# Mutational analysis of a nanobody designed against alkaline shock protein 23

The target is alkaline shock protein 23 from *Yanshouia hominis*.

Target sequence: MNERIHEGAVGTLRISKEVLVTIAGTAASEVEGVESLAASPVDFKGMLSRRSFPKAVNIALNDDMAEITLHLVLKRGVKIPVISEKVQKAVKESIQSMTAITVSKVNIFVEGIAYEAGEQQA

Starting nanobody, numbered sequentially rather than by an antibody scheme: QVQLQESGGGLVQAGGSLRLSCTASGRPLFLYSLGWFRQAPGKEREFVATVKWVTGITDYADSVKGRFTISRDNAKNTVYLQMNSLKPEDTAVYYCAAVDTKRKLTLETVEYWGQGTQVTVSS

In silico complex, binder last:
Amino acid sequence: MNERIHEGAVGTLRISKEVLVTIAGTAASEVEGVESLAASPVDFKGMLSRRSFPKAVNIALNDDMAEITLHLVLKRGVKIPVISEKVQKAVKESIQSMTAITVSKVNIFVEGIAYEAGEQQA
Amino acid sequence: QVQLQESGGGLVQAGGSLRLSCTASGRPLFLYSLGWFRQAPGKEREFVATVKWVTGITDYADSVKGRFTISRDNAKNTVYLQMNSLKPEDTAVYYCAAVDTKRKLTLETVEYWGQGTQVTVSS
């Protein structure tokens, strides 16, 4: 059986990886201290087209359990272990509260630290 | 564009409770921090409370901590402000507000405002 059996009163619920990627990526971005999700290793044109989180967020599903891997750029001056733990907690709690999927692991790779403030002053 | 519609305002006695709602439409709410500001007559608009959509992380103005609770309902695209132990000083127009979730919700950063709902607390 390669999908969760959820035969409720009104039918079957299925949740795509794309939805989980969006929840995880957004939850990580909501944590103070996270500058951004790391961009895909992009060729010259890809630097402008961050509309999703395909490489910065990786999800493996097994029997309605999820292992999540996040690639982050953190803000300057943060304590990496502290922010990483906050991200792990926020992502796990968000996925579990918004879906019926249990999160078994959240792995964090810190790809860099923003040297400038990292966003527009305007 | 995001459209914000407040409801639930009205007249209430001091010590009473009121629940404001803000329903959002137009774009996915998970891209935003939502919250509430208020403006009493003759005063500047001030921050009240905010919630991050996905994580539920909240923040409150000191003047309302312990009395007001912000929450959200994903299914209804709605943010609530539960106001308890109301005081005459809470009388104001309450505005729903939204900003990109990567930013702190402040008067300077708000991208979208609602039209406001009047809350009047009588003695």

All structures and effects on binding described here are computed, and none has been measured.

## Positions in the CDR2 loop

The first step is K52R, in the binder's CDR2. Once this mutation is introduced, the predicted interaction with the target weakens. Arginine keeps the positive charge of lysine but spreads it over a larger, planar group. Neither design can be placed reliably on the target, so no contact accounts for the difference. The starting sequence remains the template, the best design so far and the one to which each new mutation is applied.

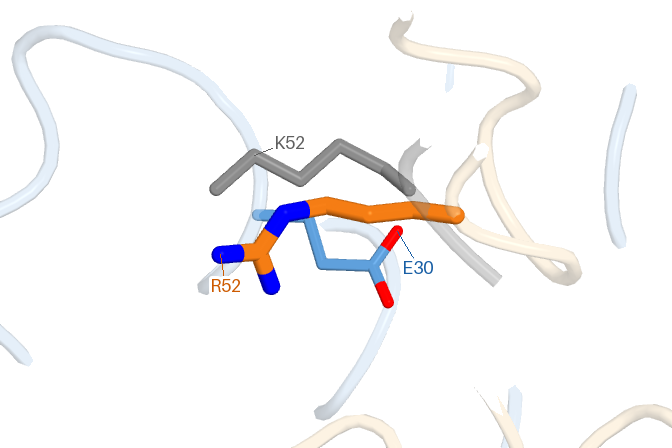
Binder mutation K52R and target E30, with the old side chain in gray, the new one in orange and the target residue in blue. Here and below, any dashes link polar atoms that lie close in one sampled model; the description keeps to bonds found in a majority of the models.

Taken on its own, V54G in the same loop appears to disfavor binding in the model. Glycine removes a branched hydrophobic side chain and loosens the backbone. Either change could be costly, but the binding geometry is too uncertain to distinguish them, and valine is retained.

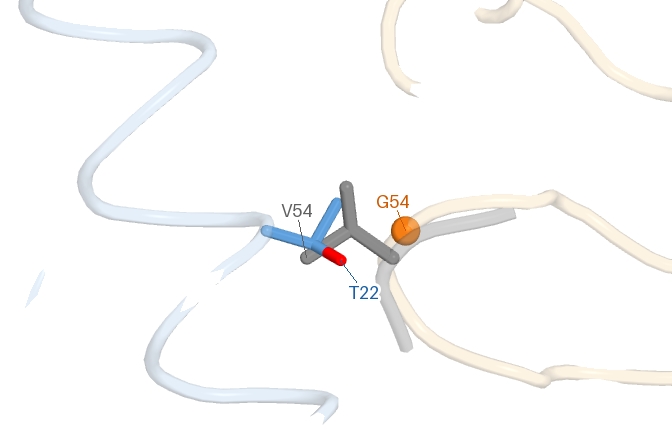
Binder mutation V54G and target T22, with the old binder laid onto the new pose.

Following T55S, also in CDR2, the predicted affinity decreases relative to the template. Serine preserves the hydroxyl and gives up only a methyl group. This suggests that the branched shape of threonine is useful, although there is no dependable complex to show why. The template is unchanged.

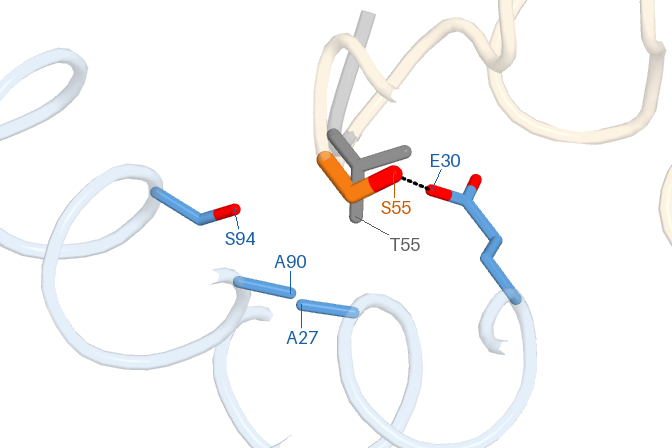
Binder mutation T55S with target A27, E30, A90 and S94.

The next step returns to position 54 with V54Q, and the prediction is reduced binding. The nanobody's placement is again unresolved. Since both glycine and the longer, polar glutamine fall short of valine, a compact hydrophobic side chain may suit this position, and V54 stays.

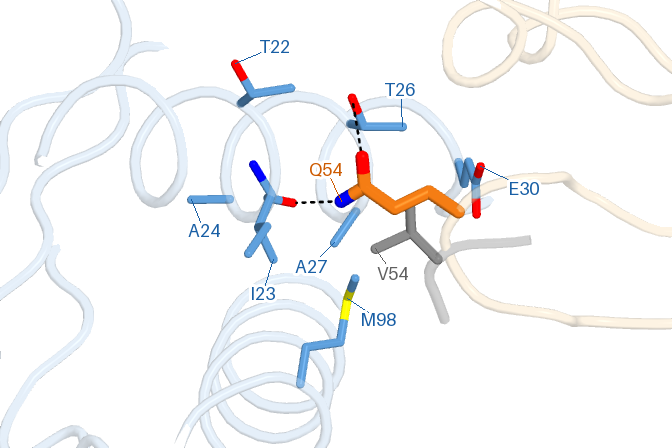
Binder mutation V54Q with target T22, I23, A24, T26, A27, E30 and M98.

## Basic residues of CDR3

If R103F is made in CDR3, computed binding stays about the same. The variant can be positioned on the target, but its phenylalanine makes no persistent contact there, which is consistent with so substantial a change in chemistry having little effect. The mutation is not carried forward.

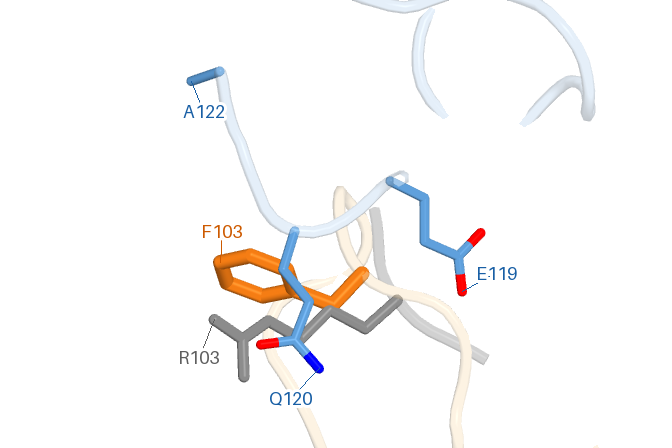
Binder mutation R103F with target E119, Q120 and A122.

In the K102L variant, altered at the adjacent CDR3 position, predicted recognition of the target is better. Whereas the template has no well-defined binding mode, the variant rests L102 against target R50. A lysine here would plausibly be repelled by that arginine, while leucine can lie along its aliphatic portion without an electrostatic penalty. K102L enters the template.

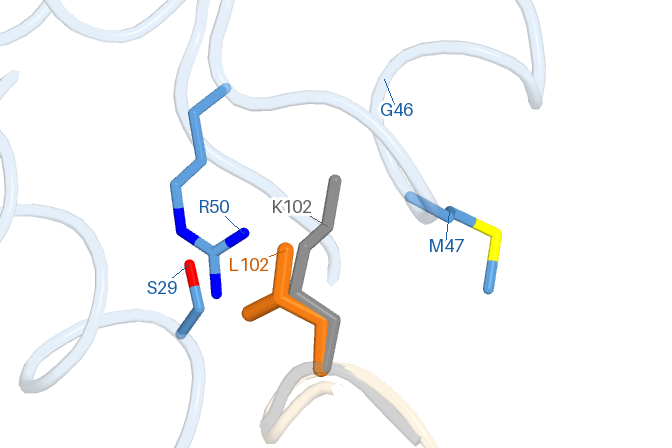
Binder mutation K102L with target S29, G46, M47 and R50, the old binder being laid onto the new pose.

## The loops around target E30 and R50

Once K52R is introduced into CDR2 of this new template, the modelled interaction weakens sharply. Binder K52 lies against target E30, a helical glutamate, and with arginine in its place the complex is no longer predicted with confidence. Charge is conserved, so the size or shape of the side chain is the likelier difficulty in this sequence background. The template keeps its lysine.

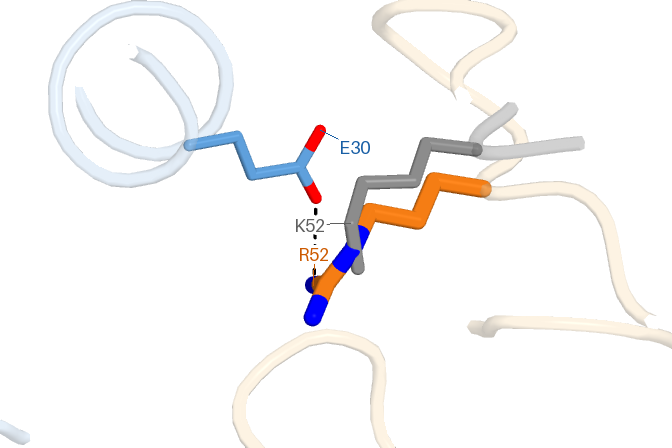
Binder mutation K52R in the L102 background, with target E30.

Considered alone, the CDR1 mutation L31Q is predicted to favor binding strongly. Binder L31 sits against target R50, and glutamine preserves that contact while adding a backbone hydrogen bond to the same residue. Contacts also appear in CDR2, where binder V54 now touches target E30 and forms a backbone hydrogen bond with it, and binder I57 meets target V31. A polar amide is probably a better neighbor for the charged arginine, and the gains in another loop suggest that the whole nanobody seats more favorably. L31Q is carried forward.

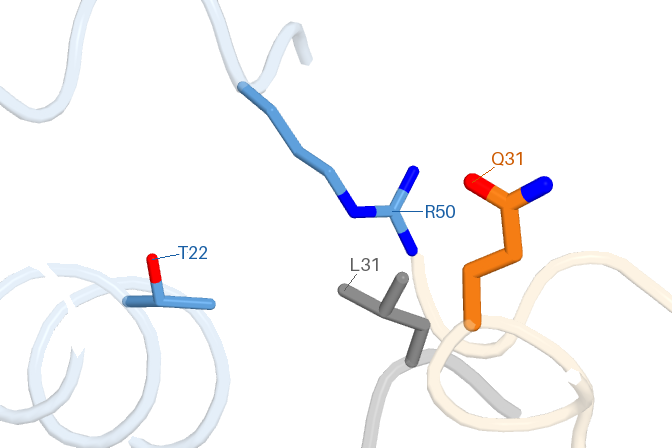
Binder mutation L31Q with target T22 and R50.

Following the paired mutations K52N in CDR2 and T101K in CDR3, predicted affinity falls far below that of the template. Both original residues contact target E30, with T101 also hydrogen bonding to it, and the variant has no reliable placement. Asparagine shortens and neutralizes position 52, while lysine replaces a small hydroxyl-bearing residue with a long charged one. Moving the positive charge to another position near the glutamate evidently does not preserve the interface, though the loss cannot be assigned to either mutation. Neither is kept.

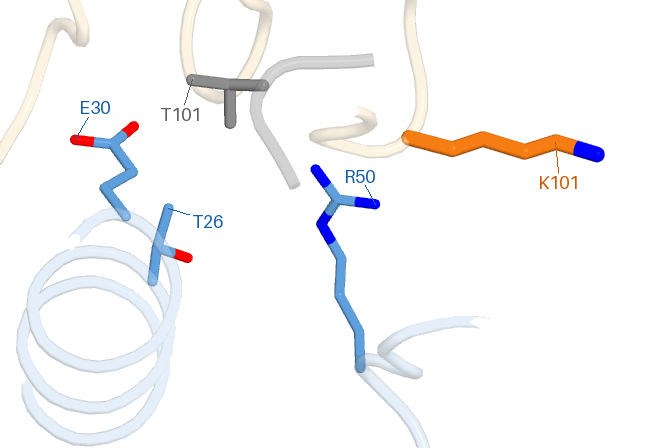
Binder mutation T101K with target T26, E30 and R50, the variant being laid onto the earlier design's pose.

The next step combines K52R and G56R in CDR2, and the prediction is enhanced binding. Binder R52 lies against target E30 as lysine does, and R56 grazes that glutamate where glycine has no lasting contact. Nearby, binder W53 gains packing against target T26, while V54 loses its packing against E30.

The added positive charge may complement the acidic patch formed by target E30 and E32. It is tempting to credit G56R, since K52R alone is unfavorable in two earlier templates. However, both of those lack Q31, and G56R is not examined separately. The gain therefore belongs to the pair in this background, and both mutations join the template.

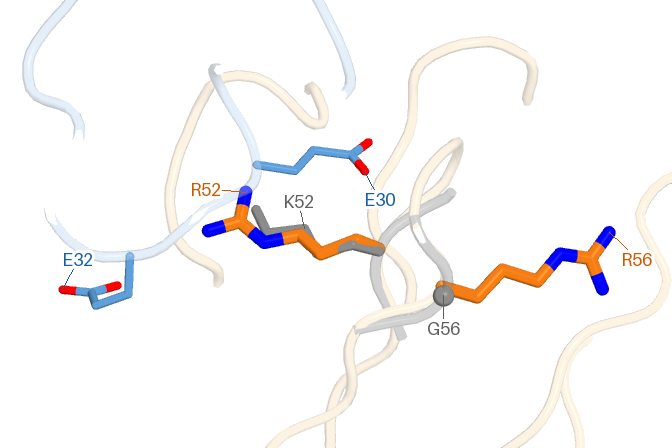
Binder mutations K52R and G56R with target E30 and E32.

## CDR3 and its neighbors at the interface

If L102F is made in CDR3, expected binding drops steeply. In the template, leucine fits against target L48 and S49, in a loop, and R50, in the adjoining helix. With phenylalanine, the model finds no convincing arrangement. Hydrophobicity alone thus seems insufficient, and the rigid ring may be too large or too flat for this surface. Leucine is retained, having outperformed both lysine and phenylalanine.

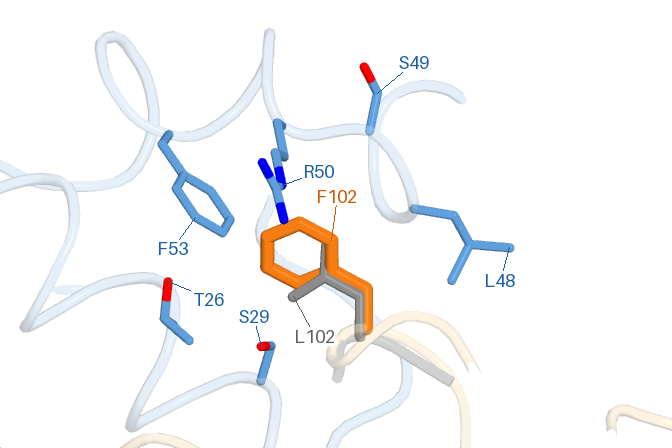
Binder mutation L102F with target T26, S29, L48, S49, R50 and F53.

In the T101I variant, one residue earlier in CDR3, modelled recognition is much poorer. Threonine both touches target E30 and hydrogen bonds to it, whereas the isoleucine variant cannot be positioned with confidence. Isoleucine keeps the β-branch but has no hydroxyl, so the likely cost is a lost hydrogen bond together with added nonpolar bulk beside a carboxylate. T101 stays.

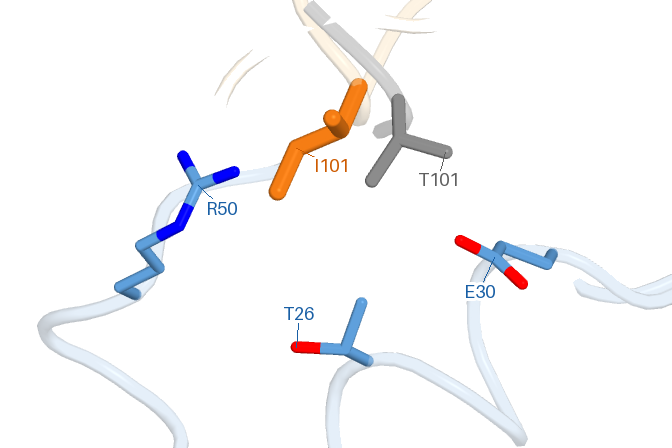
Binder mutation T101I with target T26, E30 and R50, the variant being superposed on the earlier design's pose.

Once R52D is introduced in CDR2, the predicted interaction weakens greatly. The arginine that rests against target E30 gives way to a short acidic side chain, and the binding mode becomes uncertain. Repulsion between the carboxylates and the loss of reach are both reasonable explanations. The template keeps R52.

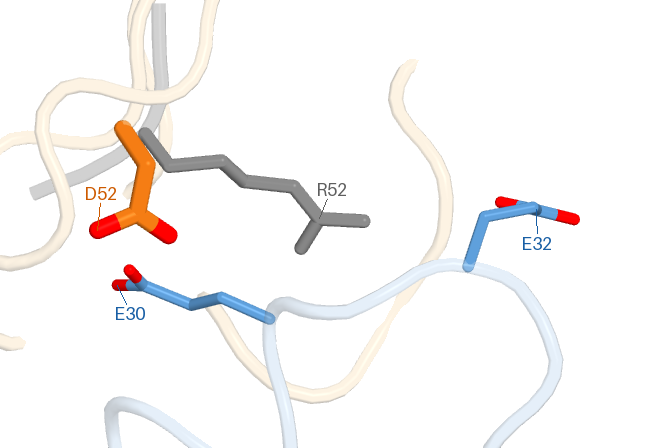
Binder mutation R52D with target E30 and E32, the variant being laid onto the earlier design's pose.

Taken by itself, D100Y in CDR3 appears to disfavor binding severely in the calculation. Aspartate forms a salt bridge with target R50, whereas tyrosine finds no stable partner. The disturbance spreads: binder Q31 no longer packs against R50, and binder L102 leaves target S49 and R50 while picking up S29. The salt bridge may therefore organize this side of the interface, holding the arginine where CDR1 and CDR3 can both reach it. The mutation is set aside.

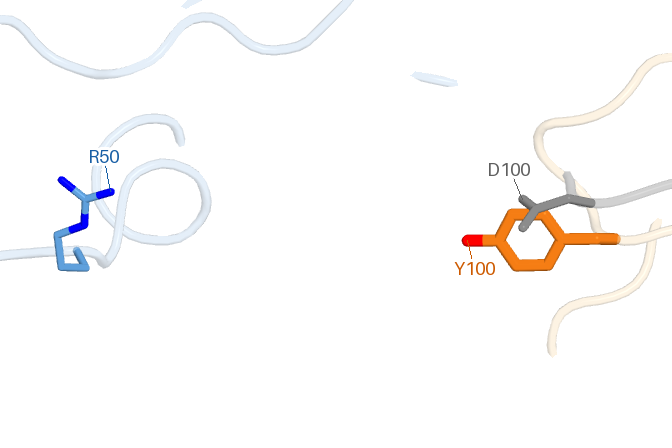
Binder mutation D100Y with target R50.

Following Q31W in CDR1 together with D100W in CDR3, computed affinity decreases by a wide margin relative to the template. The pair removes both the glutamine that hydrogen bonds to target R50 and the aspartate that pairs with its charge, and no trustworthy complex results. Tryptophan can stack on arginine, but these bulky rings apparently cannot stand in for the polar partners. Their separate contributions are unknown, and neither is adopted.

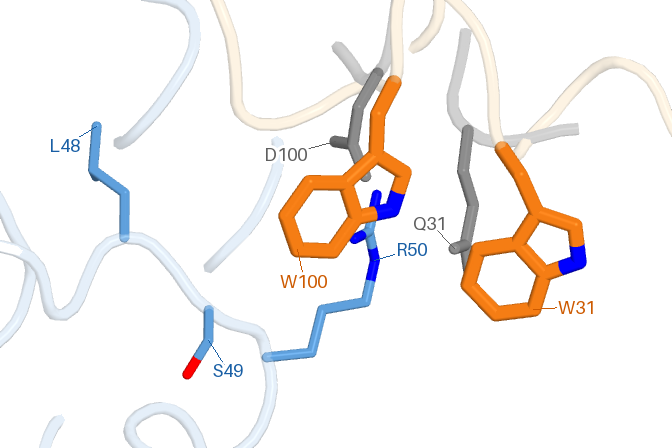
Binder mutations Q31W and D100W with target L48, S49 and R50, the variant being laid onto the earlier design's pose.

## The interface as a whole

The best design carries L31Q, K52R, G56R and K102L. It is predicted to bind far better than the starting nanobody, and its interface is modelled with confidence.

Final sequence: QVQLQESGGGLVQAGGSLRLSCTASGRPLFQYSLGWFRQAPGKEREFVATVRWVTRITDYADSVKGRFTISRDNAKNTVYLQMNSLKPEDTAVYYCAAVDTLRKLTLETVEYWGQGTQVTVSS

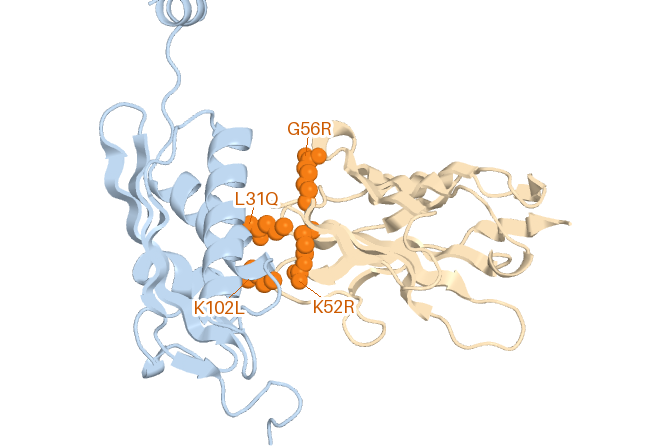
The final complex, with the target in pale blue, the binder in pale orange and the side chains that differ from the start as orange spheres.

The predictions favor a binder that engages two oppositely charged target residues, R50 and E30. Around R50, they favor an aspartate at binder position 100 for the salt bridge, a polar glutamine at 31 for hydrogen bonding and packing, and a medium-sized aliphatic leucine at 102, which also covers target L48 and S49.

Around E30, they favor a small hydrogen-bond donor, threonine, at binder position 101 and a long basic residue at 52, where arginine is preferred only in the company of R56 and Q31. Binder W53, V54 and T55 make backbone hydrogen bonds with E30 and between them cover target T26 and A27, while I57 rests on target V31. The preference for valine at 54 and threonine at 55 is less secure, because it comes from designs whose placement is uncertain.

The changes to avoid, according to these predictions, are aromatic rings at 100 or 102, lysine at 102, an acidic residue at 52 and loss of the hydroxyl at 101.